Editing a minibinder against a PC4 C-terminal domain protein

The target is the transcriptional coactivator p15 (PC4) C-terminal domain-containing protein from Candidatus Desantisbacteria, possibly a single domain of it.

Target sequence: MDIVGKVELNDSSQCVFYVEEFKGKRFGSIRKFVESEAYSGPTKSGVVLSTDGIDELVVLLSGLLKQTGKMEDKEVGRVQVQDGKFIAVNITTYKEEQGLDIREYVDTEDYSGPTKKGVRLPVEAIKDSVGYLKTMKEKLVKA

Starting binder sequence: QEEKEFPLEEVINKIKSLDLSESDKNIIISSLNGYADAVDKRGNDKFTLAQLKQFFKDEGVEVEVKDGKLVLPYDKESIEDYIRKLKNQ

Modelled complex:
């Protein structure tokens, strides 16, 4: 695991941007890590990214940085992963807190909608996230 | 027919009743809270059965409803394997 950057979520968790390898292939990940007395490490709350997926996320998030005024809730865009699966980028408000949600969605005959595979970041972290994604892409293409 | 919804707190309580360590329960609950944020566009902290089945998919936990109440059919080996995989990602 090659860590690119971290966004603090609360006293016991972080969203980590990193590069990893599985079965000889390298890919990017954005994933929630937790810290407690009994366990420190990753959770299933995260997404896996190809170099093309990273490029698309950078475009979507960079577009948010160009906005002036108050950040509005909206669907920002989608990154296609494969048939029946995409990553959606949303600005949403949950219990009066606005956040950036980056999450896997599926569309199958049994279920259509979000999955547990995703992260939610404070909107203040968008700028840092773009920088981390660009660094993640650079590390992947050099491999 | 009307689709039954299950409050987040009810699901948390069912997880807390599993024969697991407190740290393992907290890992599942942390993941569930993130999922609730994504699926609950109205802020009511409720799940449909389909959403709960999707949440537990890939871990071998079969979610059921008996007498109008949520049941997590307990298979200790499957739940322990799920937690091990979660910790080793």
């Amino acid at each position: 695991m090659d860590i690119v950057g971290k966004v603090e979520l609360n006293d016991s968790s972080q969203c980590v941007f990193y590069v990893e390898e599985f079965k000889g292939k390298r890919f990017g990940s954005i994933r929630k890590f937790v810290e407690s007395e009994a366990y420190s490490g990753p959770t299933k709350s995260g997404v896996v990214l190809s170099t093309d997926g990273i490029d698309e996320l950078v475009v979507l998030l960079s577009g948010l940085l160009k906005q002036t005024g108050k950040m509005e809730d909206k669907e920002v865009g989608r990154v296609q992963v494969q048939d029946g699966k995409f990553i959606a980028v949303n600005i949403t408000t949950y219990k009066e807190e606005q956040g950036l949600d980056i999450r896997e969605y599926v569309d199958t005959e049994d279920y259509s909608g979000p999955t547990k595979k995703g992260v939610r970041l404070p909107v203040e972290a968008i700028k840092d996230s773009v920088g981390y994604l660009k660094t993640m892409k650079e590390k992947l293409v050099k491999a | 027919q009307e689709e039954k919804e299950f409050p987040l707190e009810e699901v948390i309580n069912k997880i807390k009743s599993l024969d697991l360590s407190e740290s393992d329960k907290n890992i599942i609950i942390s993941s569930l809270n993130g999922y609730a944020d994504a699926v609950d566009k109205r802020g009511n902290d409720k799940f449909t059965l389909a959403q709960l089945k999707q949440f537990f998919k890939d871990e071998g936990v079969e979610v059921e409803v008996k007498d109008g109440k949520l049941v997590l059919p307990y298979d200790k080996e499957s739940i322990e394997d799920y937690i091990r995989k979660l910790k080793n990602q």

Every structure and binding outcome here comes from prediction, and none from measurement.

Lys87 to Met, in binder helix 4, versus the starting design, which is the first template: predicted to be equivalent. The edit trades a positive charge for a hydrophobic side chain of similar length. Neither version settles into a reliable position on the target, so there are no contacts to compare. The template stays.

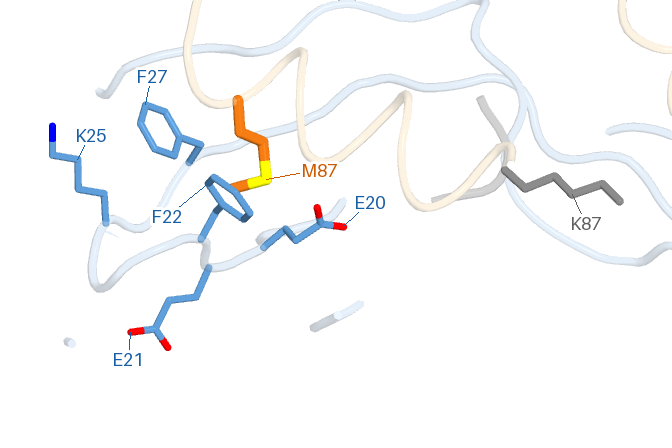
Lys87 to Met near target Glu20, Glu21, Phe22, Lys25 and Phe27, with the old binder laid onto the new pose, the old side chain in gray, the new one in orange and target residues in blue. Dashes in these pictures mark polar contacts in a single prediction; a bond that most other predictions lack is treated as absent in the text.

Gln54 to Val, in helix 3, yields a binder predicted to grip the target less firmly than the template. A flexible amide gives way to a short, branched hydrocarbon. The binder's placement is uncertain both before and after, so no contact accounts for the loss. Gln54 stays.

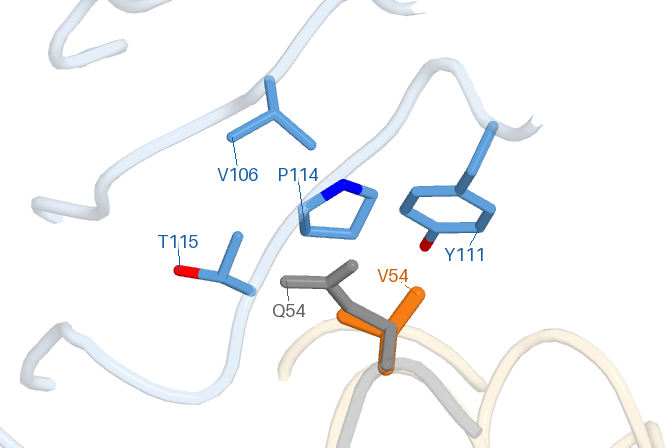
Gln54 to Val, with target Val106, Tyr111, Pro114 and Thr115.

Flag on Ser23 to Ala together with Ser31 to Asp, both in helix 2: a predicted affinity gain. Where the template has no dependable placement, this mutant has a defined one. Binder Ala23 rests against target Ala38 and Tyr39. Binder Asp31 hydrogen-bonds to target Thr43 and Ser45 and to the backbone of Lys44 and Ser45, while lying against Lys44. A carboxylate suits a loop like this, where hydroxyls and backbone NH groups can donate hydrogen bonds and a lysine supplies nearby positive charge. The edits arrive together, so the gain cannot be assigned to either alone. Both go into the template.

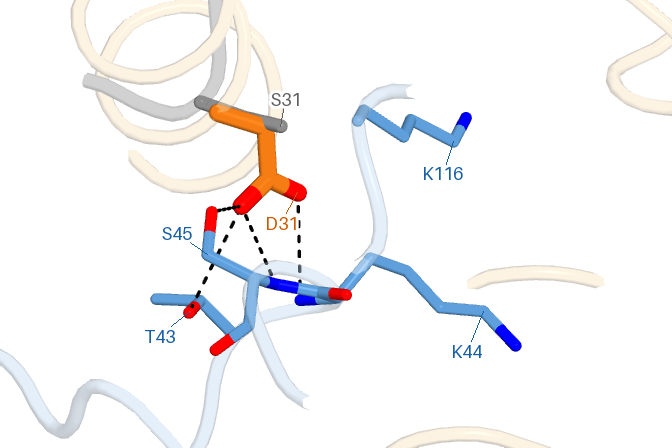
Ser31 to Asp, with target Thr43, Lys44, Ser45 and Lys116.

The sequence containing Gln51 to Arg, in helix 3, is predicted to bind the target far more loosely than the template. Gln51 only grazes target Tyr111, yet with Arg the whole binder loses its defined placement. That faint contact hardly explains so large a drop. The added bulk may not fit, or the positive charge may be unwelcome on a target face rich in lysine and arginine. The edit is dropped.

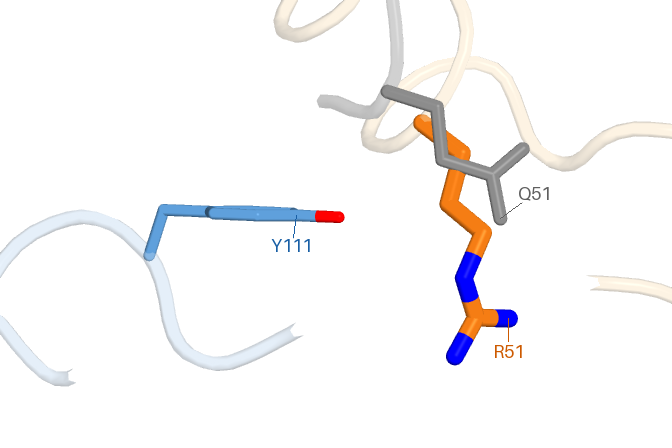
Gln51 to Arg, with target Tyr111.

Asn26 to Glu, in helix 2, versus the template: predicted to be stronger. Asn26 brushes target Ser36 and Ala38, whereas Glu26 forms a hydrogen bond to Ser36. The extra methylene plausibly brings a good acceptor within reach of the serine. Elsewhere, binder Asp37 gains a salt bridge with target Arg120 and binder Glu59 comes to lie against target Lys44, so the benefit may be spread across the interface. Glu26 joins the template.

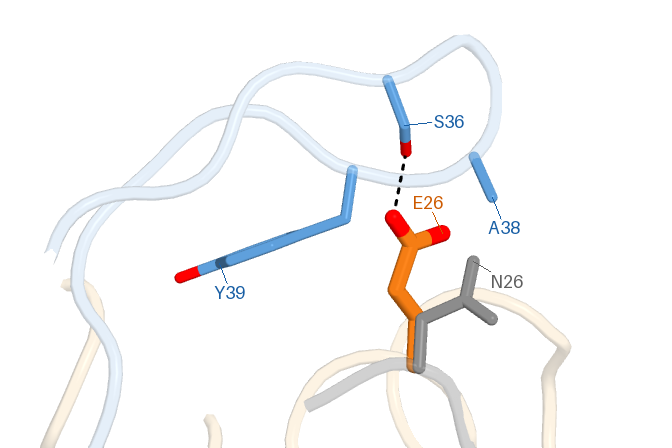
Asn26 to Glu, with target Ser36, Ala38 and Tyr39.

Gln54 to Val, now on the template carrying Ala23, Glu26 and Asp31, yields a binder expected to grip the target far less firmly. Both side chains lie against target Tyr111, and the contact changes are elsewhere. Binder Asp37 loses its salt bridge with target Arg120, and binder Glu59 loses both its packing and its salt bridge with target Lys44. A new hydrogen bond from binder Tyr35 to the backbone of target Pro114 and a salt bridge from binder Asp58 to target Lys117 evidently do not compensate. Valine, short and poorly suited to helices, may change how helix 3 sits. Gln54 stays.

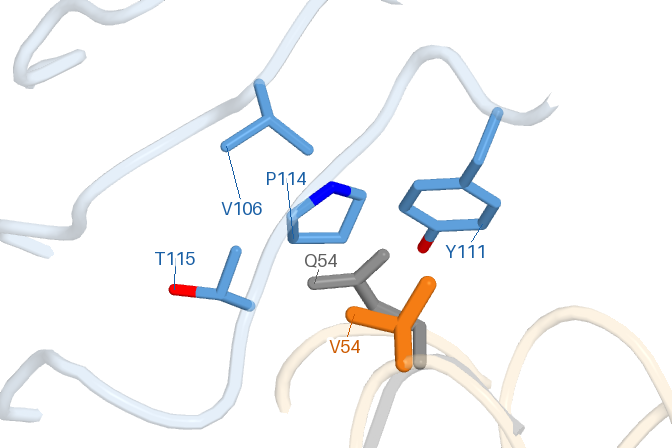
Gln54 to Val, with target Val106, Tyr111, Pro114 and Thr115.

Flag on Asp31 to Leu, in helix 2: a large predicted affinity loss. Leucine is similar in shape to aspartate, but its side chain cannot hydrogen-bond. The network with target Thr43, Lys44 and Ser45 disappears, leaving only packing against Ser45. The disturbance spreads along the helix: binder Glu26 lets go of target Ser36, binder Ser30 loses its backbone hydrogen bond to target Lys32, and binder Ala23 slides from target Tyr39 to Ala38. In helix 4, the backbones of Leu86 and Lys87 pick up hydrogen bonds to target Lys44 and Tyr39, respectively, without rescuing the result. Asp31 appears to hold helix 2 in register, and it stays.

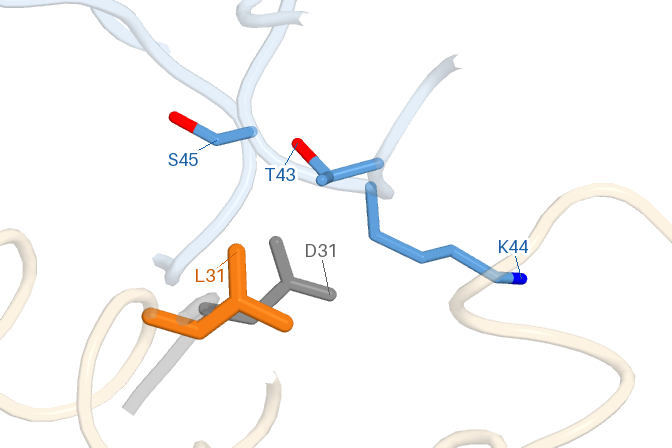
Asp31 to Leu, with target Thr43, Lys44 and Ser45.

The sequence containing Asp37 to Glu, in helix 2, is predicted to bind the target more tightly than the template. Both residues lie against target Tyr94 and Arg120, but Glu37 lacks the salt bridge that Asp37 makes with the arginine. Meanwhile binder Asp58 gains one with target Lys117. The local contacts do not explain the improvement, though glutamate's greater preference for helices could contribute. Glu37 is carried forward.

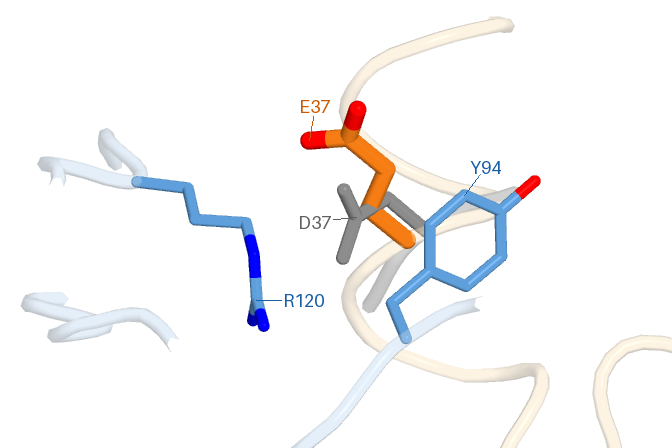
Asp37 to Glu, with target Tyr94 and Arg120.

Glu37 to Leu versus the template: predicted to be weaker. Leucine keeps the same neighbors, target Tyr94 and Arg120, so no lost contact accounts for the drop. Removing a negative charge near an arginine could matter, as could leucine's broad, forked tip, and this mutant cannot separate the two. Glu37 stays.

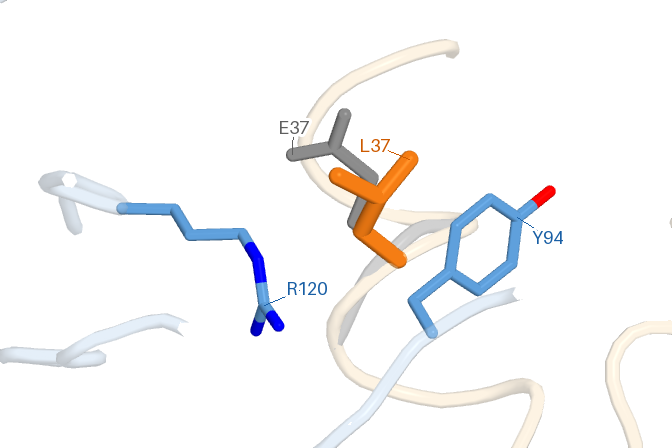
Glu37 to Leu, with target Tyr94 and Arg120.

Ala36 to Leu, in helix 2, yields a binder predicted to grip the target more firmly than the template. Like alanine, the leucine only skims target Tyr94. However, binder Asp40, in the loop just after the helix, gains a hydrogen bond to that tyrosine, while the salt bridge between binder Asp58 and target Lys117 goes. The effect looks indirect, with the larger side chain perhaps adjusting the end of helix 2 so that Asp40 is better placed. Leu36 enters the template.

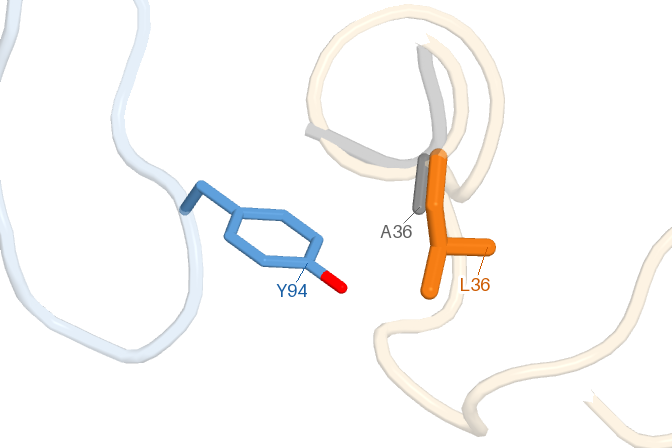
Ala36 to Leu, with target Tyr94.

Flag on Gln54 to Val, in a template that now also has Leu36 and Glu37: a predicted affinity loss. Valine again sits against target Tyr111 as glutamine does, and this time no contacts change elsewhere. The contacts leave the loss unexplained, but its recurrence in different backgrounds suggests that glutamine's reach, polar tip or helix preference matters. Gln54 is retained.

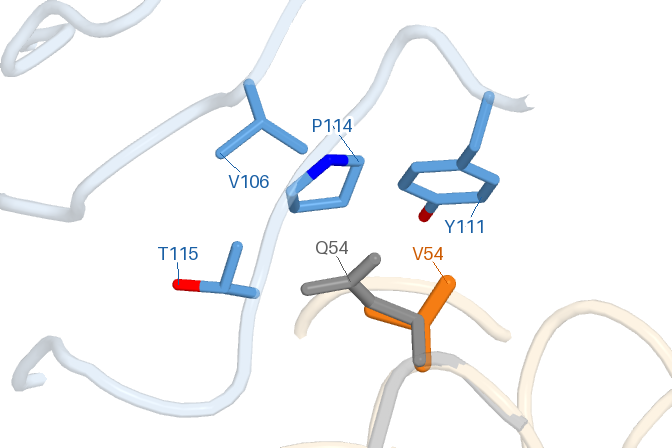
Gln54 to Val, with target Val106, Tyr111, Pro114 and Thr115.

The sequence containing Glu37 to Val is expected to bind the target about as tightly as the template. Valine lies against target Tyr94 and Arg120, just as glutamate does. A negative charge therefore seems unnecessary here, and charge loss alone is an unlikely reason for leucine's poorer showing. Helix preference cannot order the variants either, since leucine favors helices more than valine does. Fine details of shape may decide it. Glu37 stays.

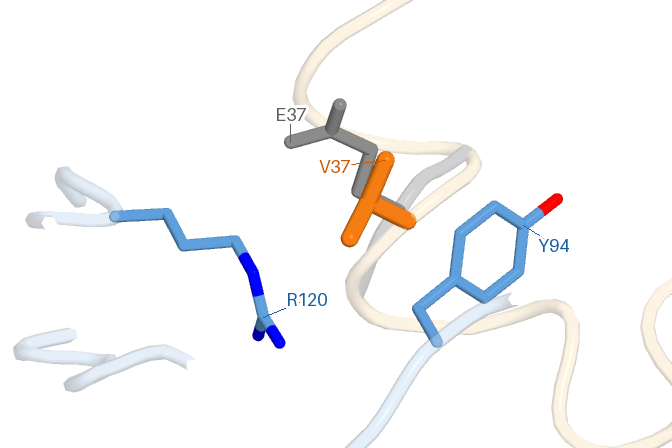
Glu37 to Val, with target Tyr94 and Arg120.

Ala23 to Val, in helix 2, versus the template: predicted to be weaker. In this template Ala23 rests on target Tyr39. Valine touches both that residue and target Ala38, and the salt bridge from binder Asp58 to target Lys117 returns, but the added contact brings no benefit. A branched side chain may crowd this close approach to the target loop or strain the start of the helix. Ala23 is kept.

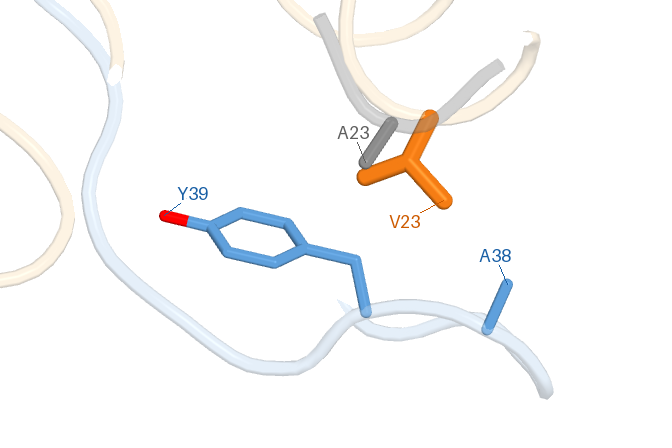
Ala23 to Val, with target Ala38 and Tyr39.

Gln89 to Asn, at the binder's C-terminus, yields a binder predicted to grip the target about as firmly as the template. Gln89 has glancing contact with target Tyr18, Glu20 and Arg31, and the shorter Asn89 grazes only Glu20. These peripheral touches seem to contribute little. The template is unchanged.

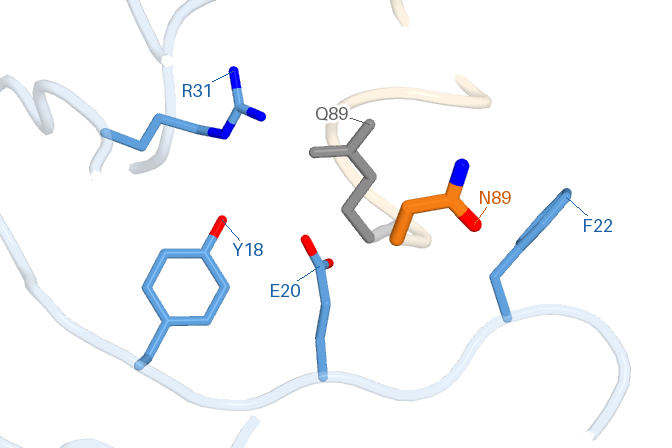
Gln89 to Asn, with target Tyr18, Glu20, Phe22 and Arg31.

Flag on Gln54 to Phe, in helix 3: a predicted affinity loss. The ring reaches target Val106 and Thr115 as well as Tyr111, the glutamine's partner, yet the wider contact does not pay off. With a small and a large hydrophobic replacement both faring worse, the site may prefer a flexible, polar side chain. Gln54 stays.

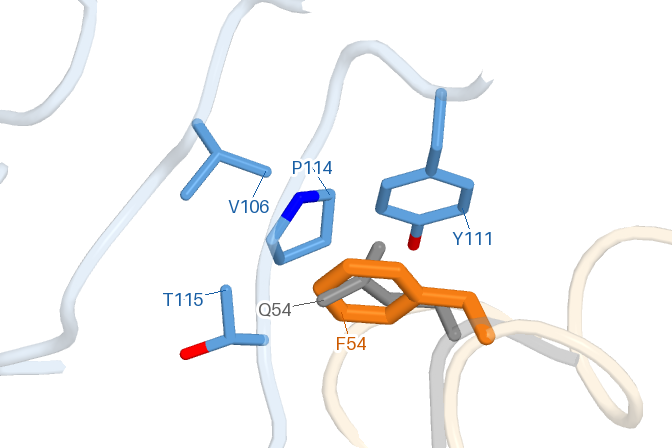
Gln54 to Phe, with target Val106, Tyr111, Pro114 and Thr115.

The sequence containing Asp31 to Lys is predicted to bind the target far more loosely than the template. Asp31 is hydrogen-bonded into the target loop from Thr43 to Ser45, and with lysine the binder can no longer be placed reliably at all. Lysine cannot accept those hydrogen bonds, and it would bring a positive charge close to target Lys44. Together with the leucine result, this points to a need for a compact acceptor. Asp31 remains.

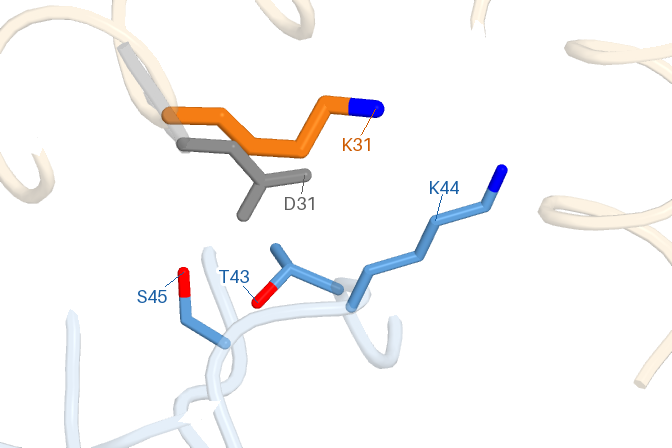
Asp31 to Lys, with target Thr43, Lys44 and Ser45.

Lys41 to Arg, in the loop after helix 2, together with Gln54 to Val, versus the template: predicted to be far weaker. Neither residue at position 41 keeps a lasting contact with the target. Val54 adds target Thr115 to the existing contact with Tyr111. Binder Asp40 loses its hydrogen bond to target Tyr94, while binder Asp58 regains the salt bridge with target Lys117. Val54 alone is already unfavorable in this template, and Arg41 may deepen the loss by disturbing neighboring Asp40, but it is not tested separately. Neither edit is kept.

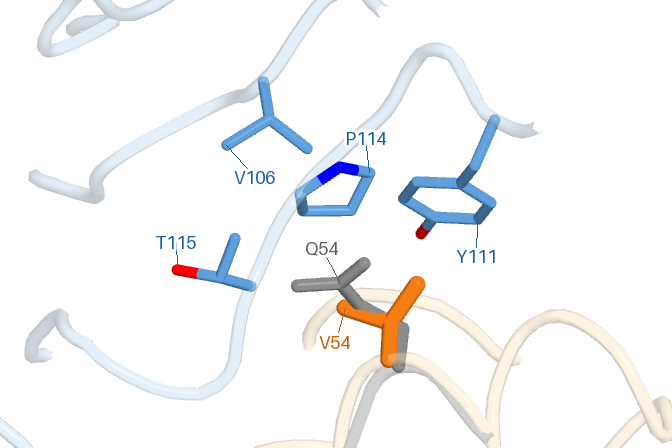
Gln54 to Val, with target Val106, Tyr111, Pro114 and Thr115.

The best design overall carries Ser23 to Ala, Asn26 to Glu, Ser31 to Asp, Ala36 to Leu and Asp37 to Glu, all in helix 2. It is predicted to bind far better than the starting design, and its interface is modelled with confidence.

Final binder sequence: QEEKEFPLEEVINKIKSLDLSEADKEIIISDLNGYLEAVDKRGNDKFTLAQLKQFFKDEGVEVEVKDGKLVLPYDKESIEDYIRKLKNQ

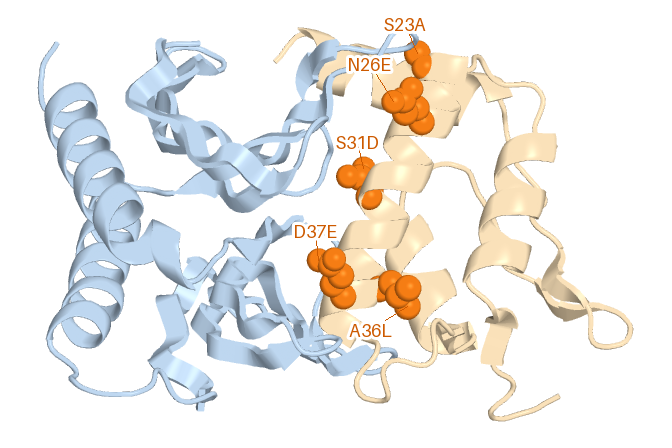
The whole final complex, with the target in pale blue, the binder in pale orange and the side chains that differ from the start as orange spheres.

For this target, the predictions favor an interface built around binder helix 2. The clearest requirement is at position 31, where a short, acidic aspartate hydrogen-bonds into the target loop from Thr43 to Ser45. Toward the start of the helix, they favor a small alanine at 23 against target Tyr39 and a glutamate at 26 that reaches target Ser36. At the other end they favor leucine at 36, apparently for helping binder Asp40 meet target Tyr94, and glutamate or valine at 37 against target Tyr94 and Arg120. In helix 3, glutamine is the preferred residue of those tried at 54, beside target Tyr111.

Other modelled contacts support these, although their importance is untested. Binder Ile27 and Lys87 lie against target Tyr39, binder Ser30 and Tyr35 hydrogen-bond to target Lys32 and Tyr111, respectively, and binder Ala38 and Val39 cover target Pro114. Binder Phe55, Tyr82 and Leu86 rest on target Lys116, Lys44 and Thr43, in that order. Acidic residues meet the target's lysines, with binder Asp45 pairing with Lys95 and binder Glu59 with Lys44 and Lys116.

The predictions disfavor leucine or lysine at 31, arginine at 51, valine or phenylalanine at 54, valine at 23 and leucine at 37. They give no reason to chase the salt bridge from binder Asp58 to target Lys117, which appears in both better and worse mutants, or to enlarge a hydrophobic side chain simply so that it touches more of the target.